# Editing a minibinder against a Flammeovirga ComF family protein

Target, a ComF family protein from Flammeovirga (possibly a single domain): MLTLSKVFNSICYTIFPPTCLHCEELLRSGEEYLYFSCYAELPLNNGSWISPQQNNIRDRLDQEVNMATSLFFYTSDNIVQSLIHHLKYKDLPKIGAWMVDHFVFPCDSIYSKSIDLITSIPLHPKKQKQRGYNQLDKFCERLSKRWDVQYDPEVLIRKKHSTSQTKKSKIERLKSLEGVFEINASKRKNIQKKHILIIDDVITTGSTIKSVTYLLKEGGVNDVSILSMSVVF

Starting binder: MLEELQELYESVNKAFKTIHRMIERVDRALKSGKLGDEARKLAEAIRGNQVKILIALKPALNAIRITQNYVRELMKMLGIDS

Predicted structure:
């Protein structure tokens, strides 16, 4: 017997068939978000999970983190840009959980035994209000379940006046990043002496990660590692 | 062991490329508009299973690559040239 949900989905499929987030081909049975060719050609960052303690991401972070990995390379107009765009702006937060289910496998042996706590880079308050969700939550929640490691999205918070700092010049932004984030006081006890995994969607220069790493280590954290969905190539 | 892992990688990669081409052929048949209703339903089922196979093979390729690199690192630690 078909459920009402399955009947509804069948009708919606006929009228508004789902298409690939990148190439717009019709998606058929077995395909989620991506047409099979786009899925097959996803630009995996194999080097980072083969050598998580010695790679270009960790170098970009001035070796300040213990381990650094990303799932994909991000370039303009590639498949990964399309995924991240829809994750951020098109009300498709479940893409994050889908990424975990399909692509996190190389990271299981790296992180599942060594990480005490997963946290995410907090969304700017204006974007949280505007968007209604943090795009990293579904990714982190699925990781938490998969590795049996606590996810706490509230370890880091943004200061309320940080909006004016994001409009500063490039040089001023680098110098002022120390003041953008703070540790949530109610969480300070729980992070002591832990190895924390930070989750982010796109690593560009690494300035945000370096700033947060410094803050967490001054707050009593033993180790910080990073897993991002993607890194700018 | 590295030789066997490389042979395994090549075999799985060949299978991956083969399934990709098989899906392309079924896709073209479906897009042609020339299939009757019963043939179209069967072709959709075949394609769906082929996509499942493609999705299963991609992480296998990744696991073989990871294992190759771990074996190389272990050989370096033990002082063995390959």
């Amino acid at each position: 017997m078909l459920t009402l949900s399955k009947v509804f989905n069948s009708i919606c499929y006929t009228i508004f068939p789902p298409t690939c987030l990148h190439c717009e081909e019709l998606l058929r049975s077995g395909e989620e978000y991506l047409y099979f060719s786009c899925y097959a050609e996803l630009p995996l960052n194999n080097g980072s999970w083969i050598s998580p303690q010695q790679n270009n991401i960790r170098d970009r972070l001035d070796q300040e983190v213990n381990m650094a990995t990303s799932l994909f390379f991000y370039t303009s107009d590639n498949i990964v840009q399309s995924l991240i765009h829809h994750l951020k702006y098109k009300d498709l937060p479940k893409i994050g959980a889908w990424m975990v289910d399909h692509f996190v496998f190389p990271c299981d042996s790296i992180y599942s035994k060594s990480i005490d706590l997963i946290t995410s880079i907090p969304l700017h308050p204006k974007k949280q209000k505007q968007r209604g969700y943090n795009q990293l939550d579904k990714f982190c929640e699925r990781l938490s379940k998969r590795w049996d490691v606590q996810y706490d999205p509230e370890v880091l918070i943004r200061k309320k006046h940080s909006t004016s700092q994001t409009k500063k010049s490039k040089i001023e932004r680098l110098k002022s990043l120390e003041g953008v984030f703070e540790i949530n006081a109610s969480k300070r006890k729980n992070i002591q002496k832990k190895h924390i995994l930070i989750i982010d969607d796109v690593i560009t220069t690494g300035s945000t990660i370096k700033s947060v790493t410094y803050l967490l280590k001054e707050g009593g954290v033993n180790d910080v590692s990073i897993l991002s969905m993607s890194v700018v190539f | 062991m590295l030789e066997e892992l490389q042979e395994l990688y090549e075999s799985v990669n060949k299978a991956f490329k083969t399934i990709h081409r098989m899906i392309e052929r079924v896709d073209r048949a479906l897009k042609s508009g020339k299939l009757g209703d019963e043939a179209r339903k069967l072709a959709e089922a075949i394609r769906g299973n082929q996509v499942k196979i493609l999705i299963a093979l991609k992480p296998a390729l990744n696991a073989i690559r990871i294992t190759q690199n771990y074996v190389r690192e272990l050989m370096k630690m033990l002082g063995i040239d390959s």

All structures and binding effects here are model predictions, not experimental findings.

## The edges of the interface

Ile66, on the binder's second helix, rests against target Trp49 and Pro106. Could Ile66Val cost the binder some of its grip?

Prediction: No, the grip stays much as before. The shorter valine only grazes Trp49, Ile50 and Pro106, so close packing here seems to matter little. The starting sequence remains the working design, the best so far and the base for each new design.

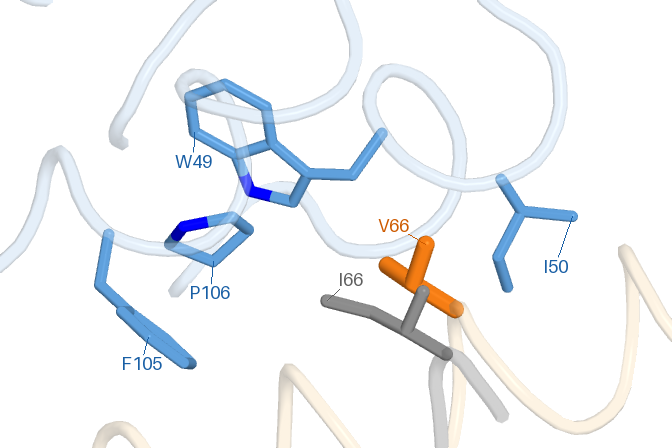
Ile66Val beside target Trp49, Ile50, Phe105 and Pro106, with the old side chain gray, the new one orange and target residues blue. Here and below, any dashes link polar atoms that lie close in one sampled model; a bond that most other predictions lack is treated as absent in the text.

Binder Leu30, on the first helix, and Glu44, on the second, both lean on target Arg28, and Glu44 forms a salt bridge with it. Does Leu30Ser/Glu44Gln weaken or strengthen the grip?

Prediction: It weakens it, and both edits are dropped. Ser30 makes no lasting contact, Gln44 only brushes Arg28, and binder Asp27 stops packing against target Tyr35. Losing a hydrophobic side chain and a charge partner around Arg28 is a plausible cause, but their shares cannot be separated.

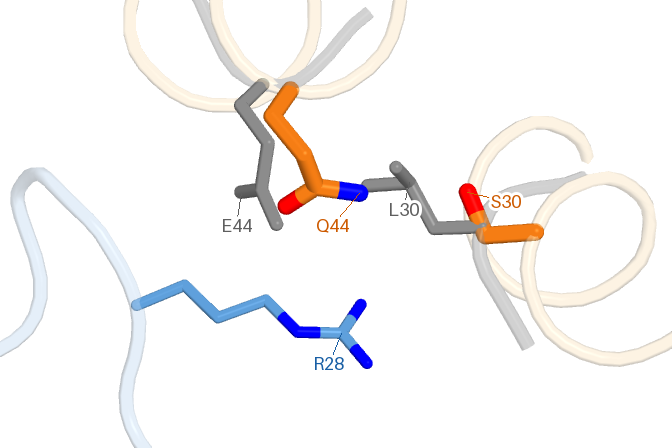
Leu30Ser/Glu44Gln beside target Arg28.

## The first helix and the rim

Phe16, on the binder's first helix, lies against target Ala40. Does the Phe16Glu variant weaken or strengthen the association?

Prediction: It weakens it, so Phe16 stays. Glutamate hardly reaches Ala40, and binder Leu54 and Lys58 lose their packing with target Tyr39, with Leu54 meeting target Phe36 instead. A charged group is probably a poor cover for alanine's nonpolar methyl.

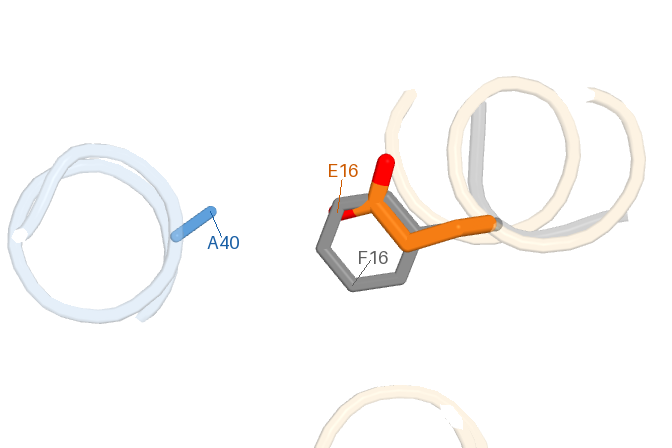
Phe16Glu beside target Ala40.

Could Phe16Leu, which replaces the same ring over target Ala40 with a smaller hydrophobic group, loosen the binder's hold?

Prediction: Yes, the hold loosens, and Phe16 is again retained. Leucine has no stable contact with the target, although binder Leu54 now reaches Ala40. Since both replacements fare worse, this position appears to need phenylalanine's reach and broad face as well as its hydrophobicity.

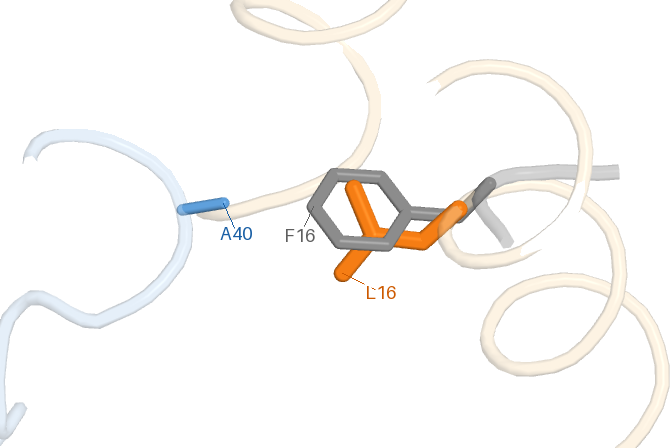
Phe16Leu beside target Ala40.

Binder Leu30 rests on target Arg28, while Tyr70, far along the second helix, skims target Trp49, Ile50, Ser109 and Ile110. Would Leu30Ile/Tyr70Lys weaken or strengthen the grip?

Prediction: Neither, the grip is essentially unchanged, and the edits are not kept. Ile30 touches Arg28 only lightly, and Lys70 finds no regular partner. Tyrosine's glancing contacts probably contribute little at this stage.

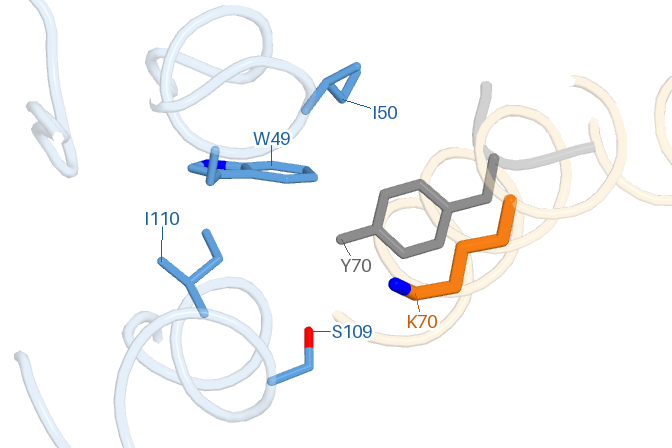
Tyr70Lys beside target Trp49, Ile50, Ser109 and Ile110.

Ile23, on the binder's first helix, sits against the ring of target Phe36. Does the Ile23Val variant weaken or strengthen the association?

Prediction: It does neither, and Ile23 stays. Valine still meets Phe36, while binder Asn62 and Ile66 pick up contact with target Phe105. The smaller branched side chain seems enough for this nonpolar contact.

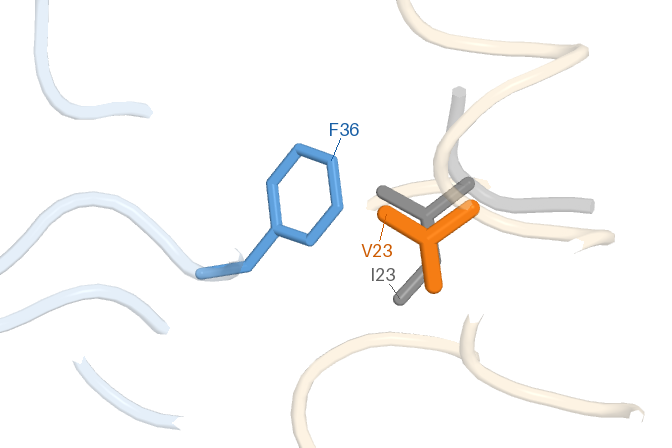
Ile23Val beside target Phe36.

One turn earlier, binder His20 lies against target Phe36 and hydrogen bonds to target Ser37. Could His20Phe cost the binder some of its grip?

Prediction: No, the grip tightens, and His20Phe enters the working design. Phenylalanine gives up the hydrogen bond but spreads over Phe36, Ser37 and Ala40, while binder Leu54 loses contact with target Tyr39. Covering this largely nonpolar patch with a hydrophobic side chain is probably worth more than the polar bond.

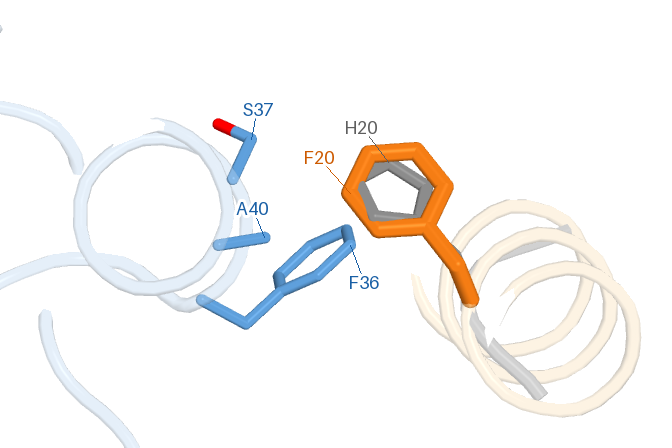
His20Phe beside target Phe36, Ser37 and Ala40.

## The middle of the second helix

Binder Pro59 makes only faint contact with target Phe105. Does Pro59Arg weaken or strengthen the hold on the target?

Prediction: Neither, so the working design keeps Pro59 for now. Arginine hydrogen bonds to the backbone of target Asp101 and His102 and settles against Phe105. These new contacts bring no clear gain, perhaps because fixing a long, flexible side chain and stripping away its water offsets them.

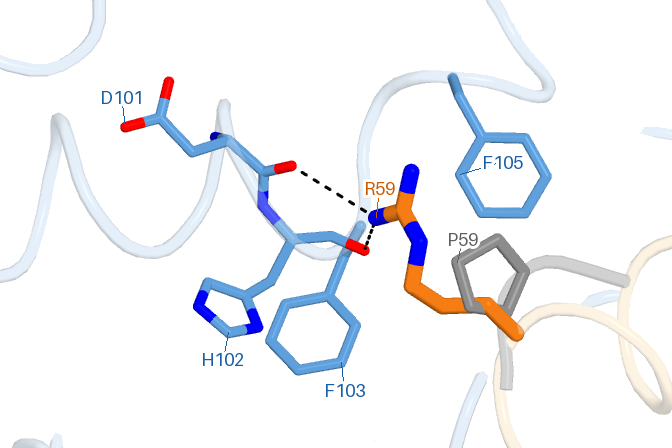
Pro59Arg beside target Asp101, His102, Phe103 and Phe105.

Binder Val51 nestles against Gly30 and Glu31 in a target loop. Does the Val51Glu variant weaken or strengthen the association?

Prediction: It weakens it severely, and Val51 stays. The binder can no longer be placed on the target with confidence, so its new contacts are unknown. A likely explanation is that glutamate pushes a longer, negative side chain into a close fit beside the target's own negative Glu31.

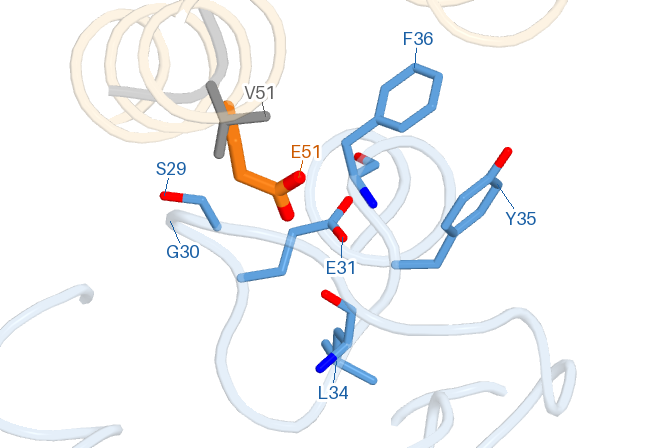
Val51Glu laid onto the earlier design's pose, beside target Ser29, Gly30, Glu31, Leu34, Tyr35 and Phe36.

Binder Arg47 forms a salt bridge with target Glu31 but also presses against the like-charged target Arg28, and binder Pro59 grazes target Phe105. Could Arg47Tyr/Pro59Arg loosen the grip?

Prediction: No, the grip tightens, and both edits join the working design. Tyr47 lies against target Arg28, Glu31 and Phe36 and hydrogen bonds to Glu31. Arg59 rests on target His102 and bonds to its backbone, though it comes near the positive target Arg146. Binder Lys58 adds a backbone hydrogen bond to target Leu42.

Pro59Arg alone makes little difference, which points to Tyr47, either by itself or together with Arg59. Tyrosine plausibly removes the repulsion from Arg28 while keeping a polar link to Glu31.

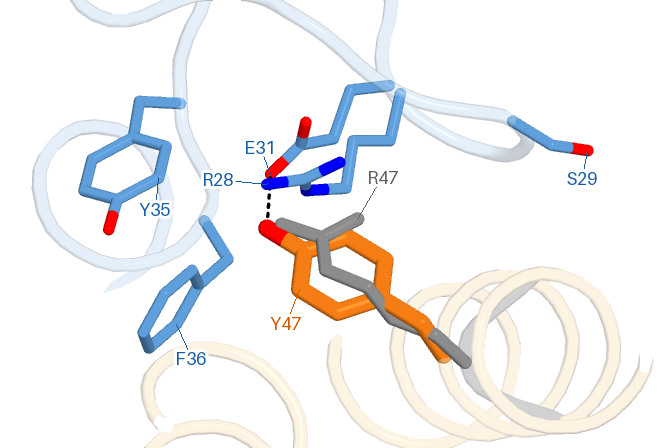
Arg47Tyr beside target Arg28, Ser29, Glu31, Tyr35 and Phe36.

## Around target Phe36, Arg28 and His102

Binder Phe20 covers target Phe36, Ser37 and Ala40. Would Phe20Ile weaken or strengthen the grip?

Prediction: Neither, and Phe20 stays. Isoleucine keeps only the Ala40 contact, and binder Tyr47 loses its packing with Phe36, yet there is no clear penalty. This suggests that the advantage over histidine comes from hydrophobic character and does not require a ring.

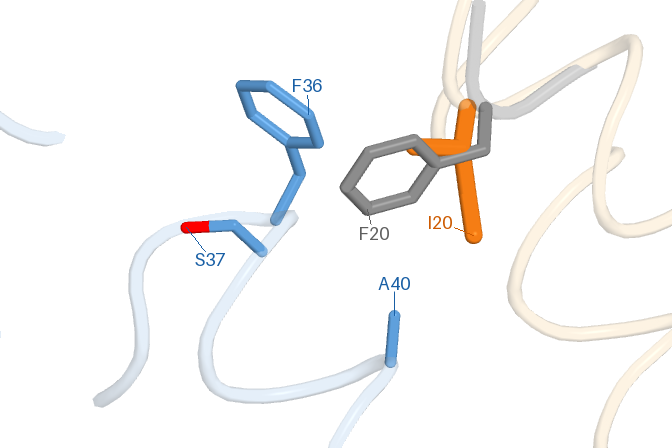
Phe20Ile beside target Phe36, Ser37 and Ala40.

Asp27, on the binder's first helix, forms a salt bridge with target Arg28, hydrogen bonds to target Tyr35, and lies against Tyr35 and Phe36. Does the Asp27Gln variant weaken or strengthen the association?

Prediction: It weakens it, so Asp27 is retained. Glutamine hydrogen bonds to target Glu25, Arg28 and Tyr35, but the salt bridge and the Phe36 contact are gone, as is binder Lys31's bond to Tyr35. Neutral hydrogen bonds apparently cannot replace a short, negative side chain facing Arg28.

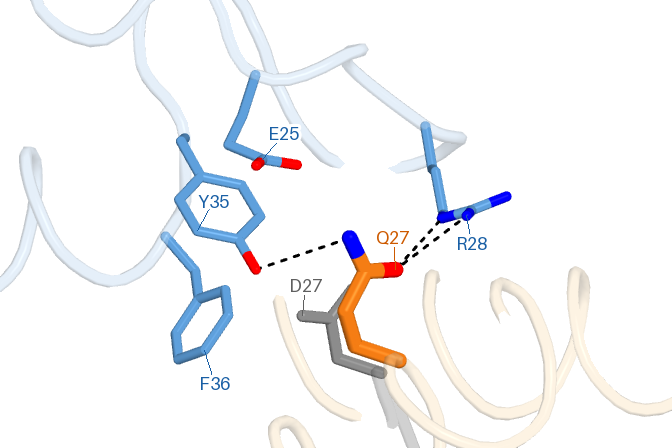
Asp27Gln beside target Glu25, Arg28, Tyr35 and Phe36.

Binder Leu30 leans on target Arg28, and binder Arg59 rests on target His102 and bonds to its backbone, near target Arg146. Could Leu30Ile/Arg59Tyr cost the binder some of its grip?

Prediction: Yes, the grip loosens, and neither edit is kept. Ile30 preserves the Arg28 contact, while Tyr59 leaves His102 for target Phe105. Binder Lys58 loses its packing with target Ala40 and Leu42 and its bond to the Leu42 backbone. That disturbance may contribute, though this design alone cannot show which edit is responsible.

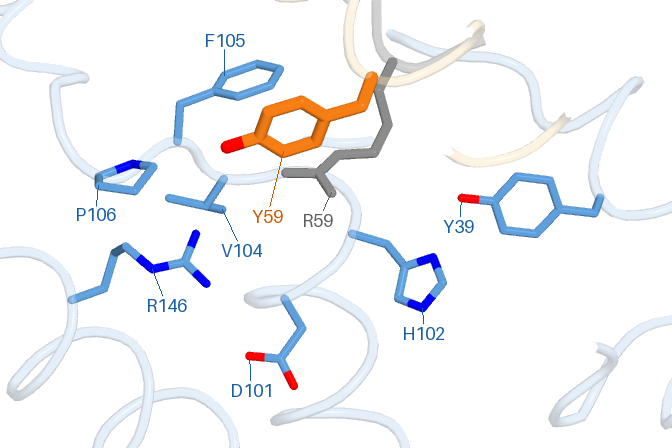
Arg59Tyr beside target Tyr39, Asp101, His102, Phe105 and Arg146.

Does Leu30Ile on its own, changing only the binder leucine that rests on target Arg28, weaken or strengthen the grip?

Prediction: Neither, and Leu30 stays. Isoleucine lies against Arg28 too, so either hydrophobic shape seems to serve. This points to Arg59Tyr as the source of the previous design's loss. Because proline and arginine fare alike at position 59 in an earlier design, the bulky ring may matter more than the missing hydrogen bond.

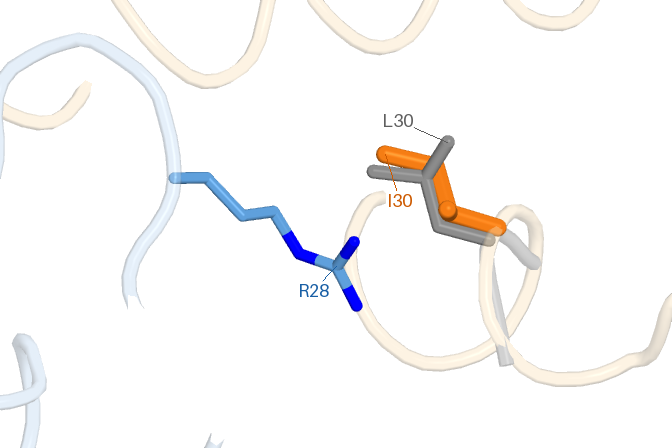
Leu30Ile beside target Arg28.

In the working design, binder Glu44 only brushes target Arg28, while binder Arg59 touches and hydrogen bonds to target His102. Does the Glu44Tyr/Arg59Leu variant weaken or strengthen the association?

Prediction: It weakens it greatly, and both edits are discarded. Tyr44 rests against Arg28, and Leu59 touches His102 without the hydrogen bond. Binder Lys58 again loses its Ala40 packing and its Leu42 backbone bond, and binder Leu54 parts from target Phe36. Trading charged groups for nonpolar bulk may unsettle the second helix, but the loss cannot be assigned to either edit alone.

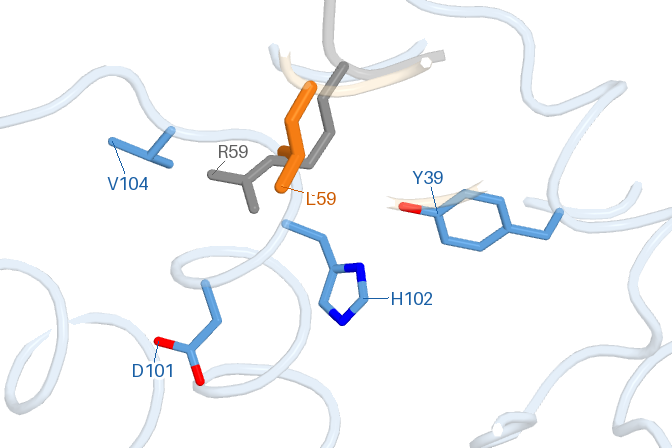
Arg59Leu beside target Tyr39, Asp101, His102 and Val104.

Binder Ile23 still sits against target Phe36, now with Phe20 and Tyr47 sharing that ring. Could Ile23Val loosen the grip in this setting?

Prediction: No, the grip stays much as before, and the working design is unchanged. Valine keeps the Phe36 contact, though binder Leu54 loses its own. Position 23 again seems to tolerate either branched side chain.

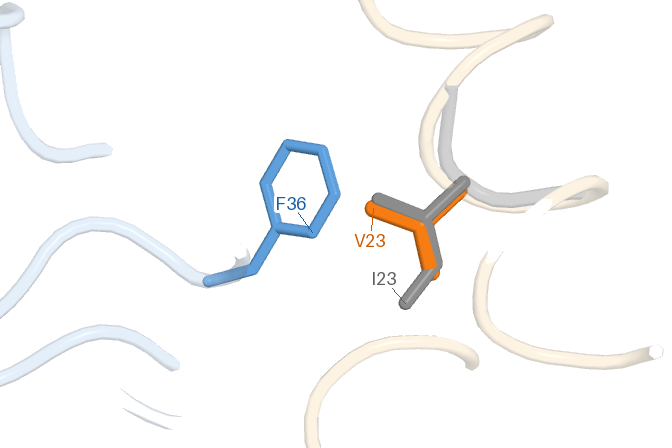
Ile23Val beside target Phe36.

## What this target wants from a binder

The best design carries His20Phe/Arg47Tyr/Pro59Arg. It has a confidently modelled interface and is predicted to bind far better than the starting sequence.

Its sequence: MLEELQELYESVNKAFKTIFRMIERVDRALKSGKLGDEARKLAEAIYGNQVKILIALKRALNAIRITQNYVRELMKMLGIDS

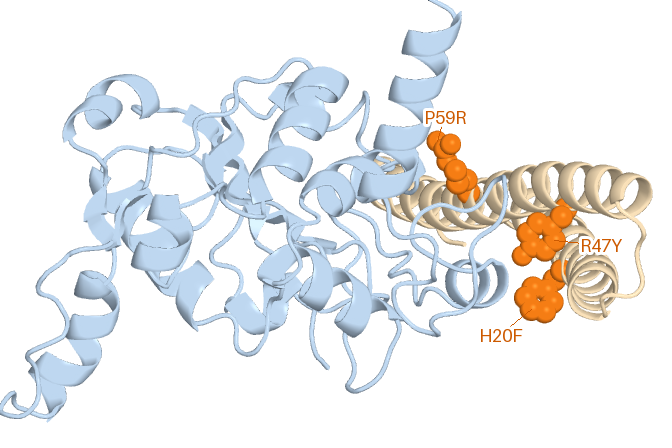
The whole final complex, with the target pale blue, the binder pale orange and the side chains that differ from the start as orange spheres.

The predictions favor hydrophobic cover over target Phe36 and Ala40: phenylalanine at binder position 16, phenylalanine or isoleucine at 20, and isoleucine or valine at 23. Along the target loop containing Arg28 and Glu31, they favor a negative Asp27, leucine or isoleucine at 30, a small nonpolar Val51, and Tyr47, which is tested only together with Arg59.

On the second helix, the favored design also has Arg59 bonding to the backbone of target His102, and its neighbor Lys58, never itself edited, bonding to the backbone of target Ala40 and Leu42. Binder positions 66 and 70 look more forgiving, though they are probed only in the starting design.

Above all, the predictions advise against glutamate at 51 and the Glu44Tyr/Arg59Leu pair. They also disfavor glutamate or leucine at 16, glutamine at 27, the Leu30Ser/Glu44Gln pair and, probably, tyrosine at 59.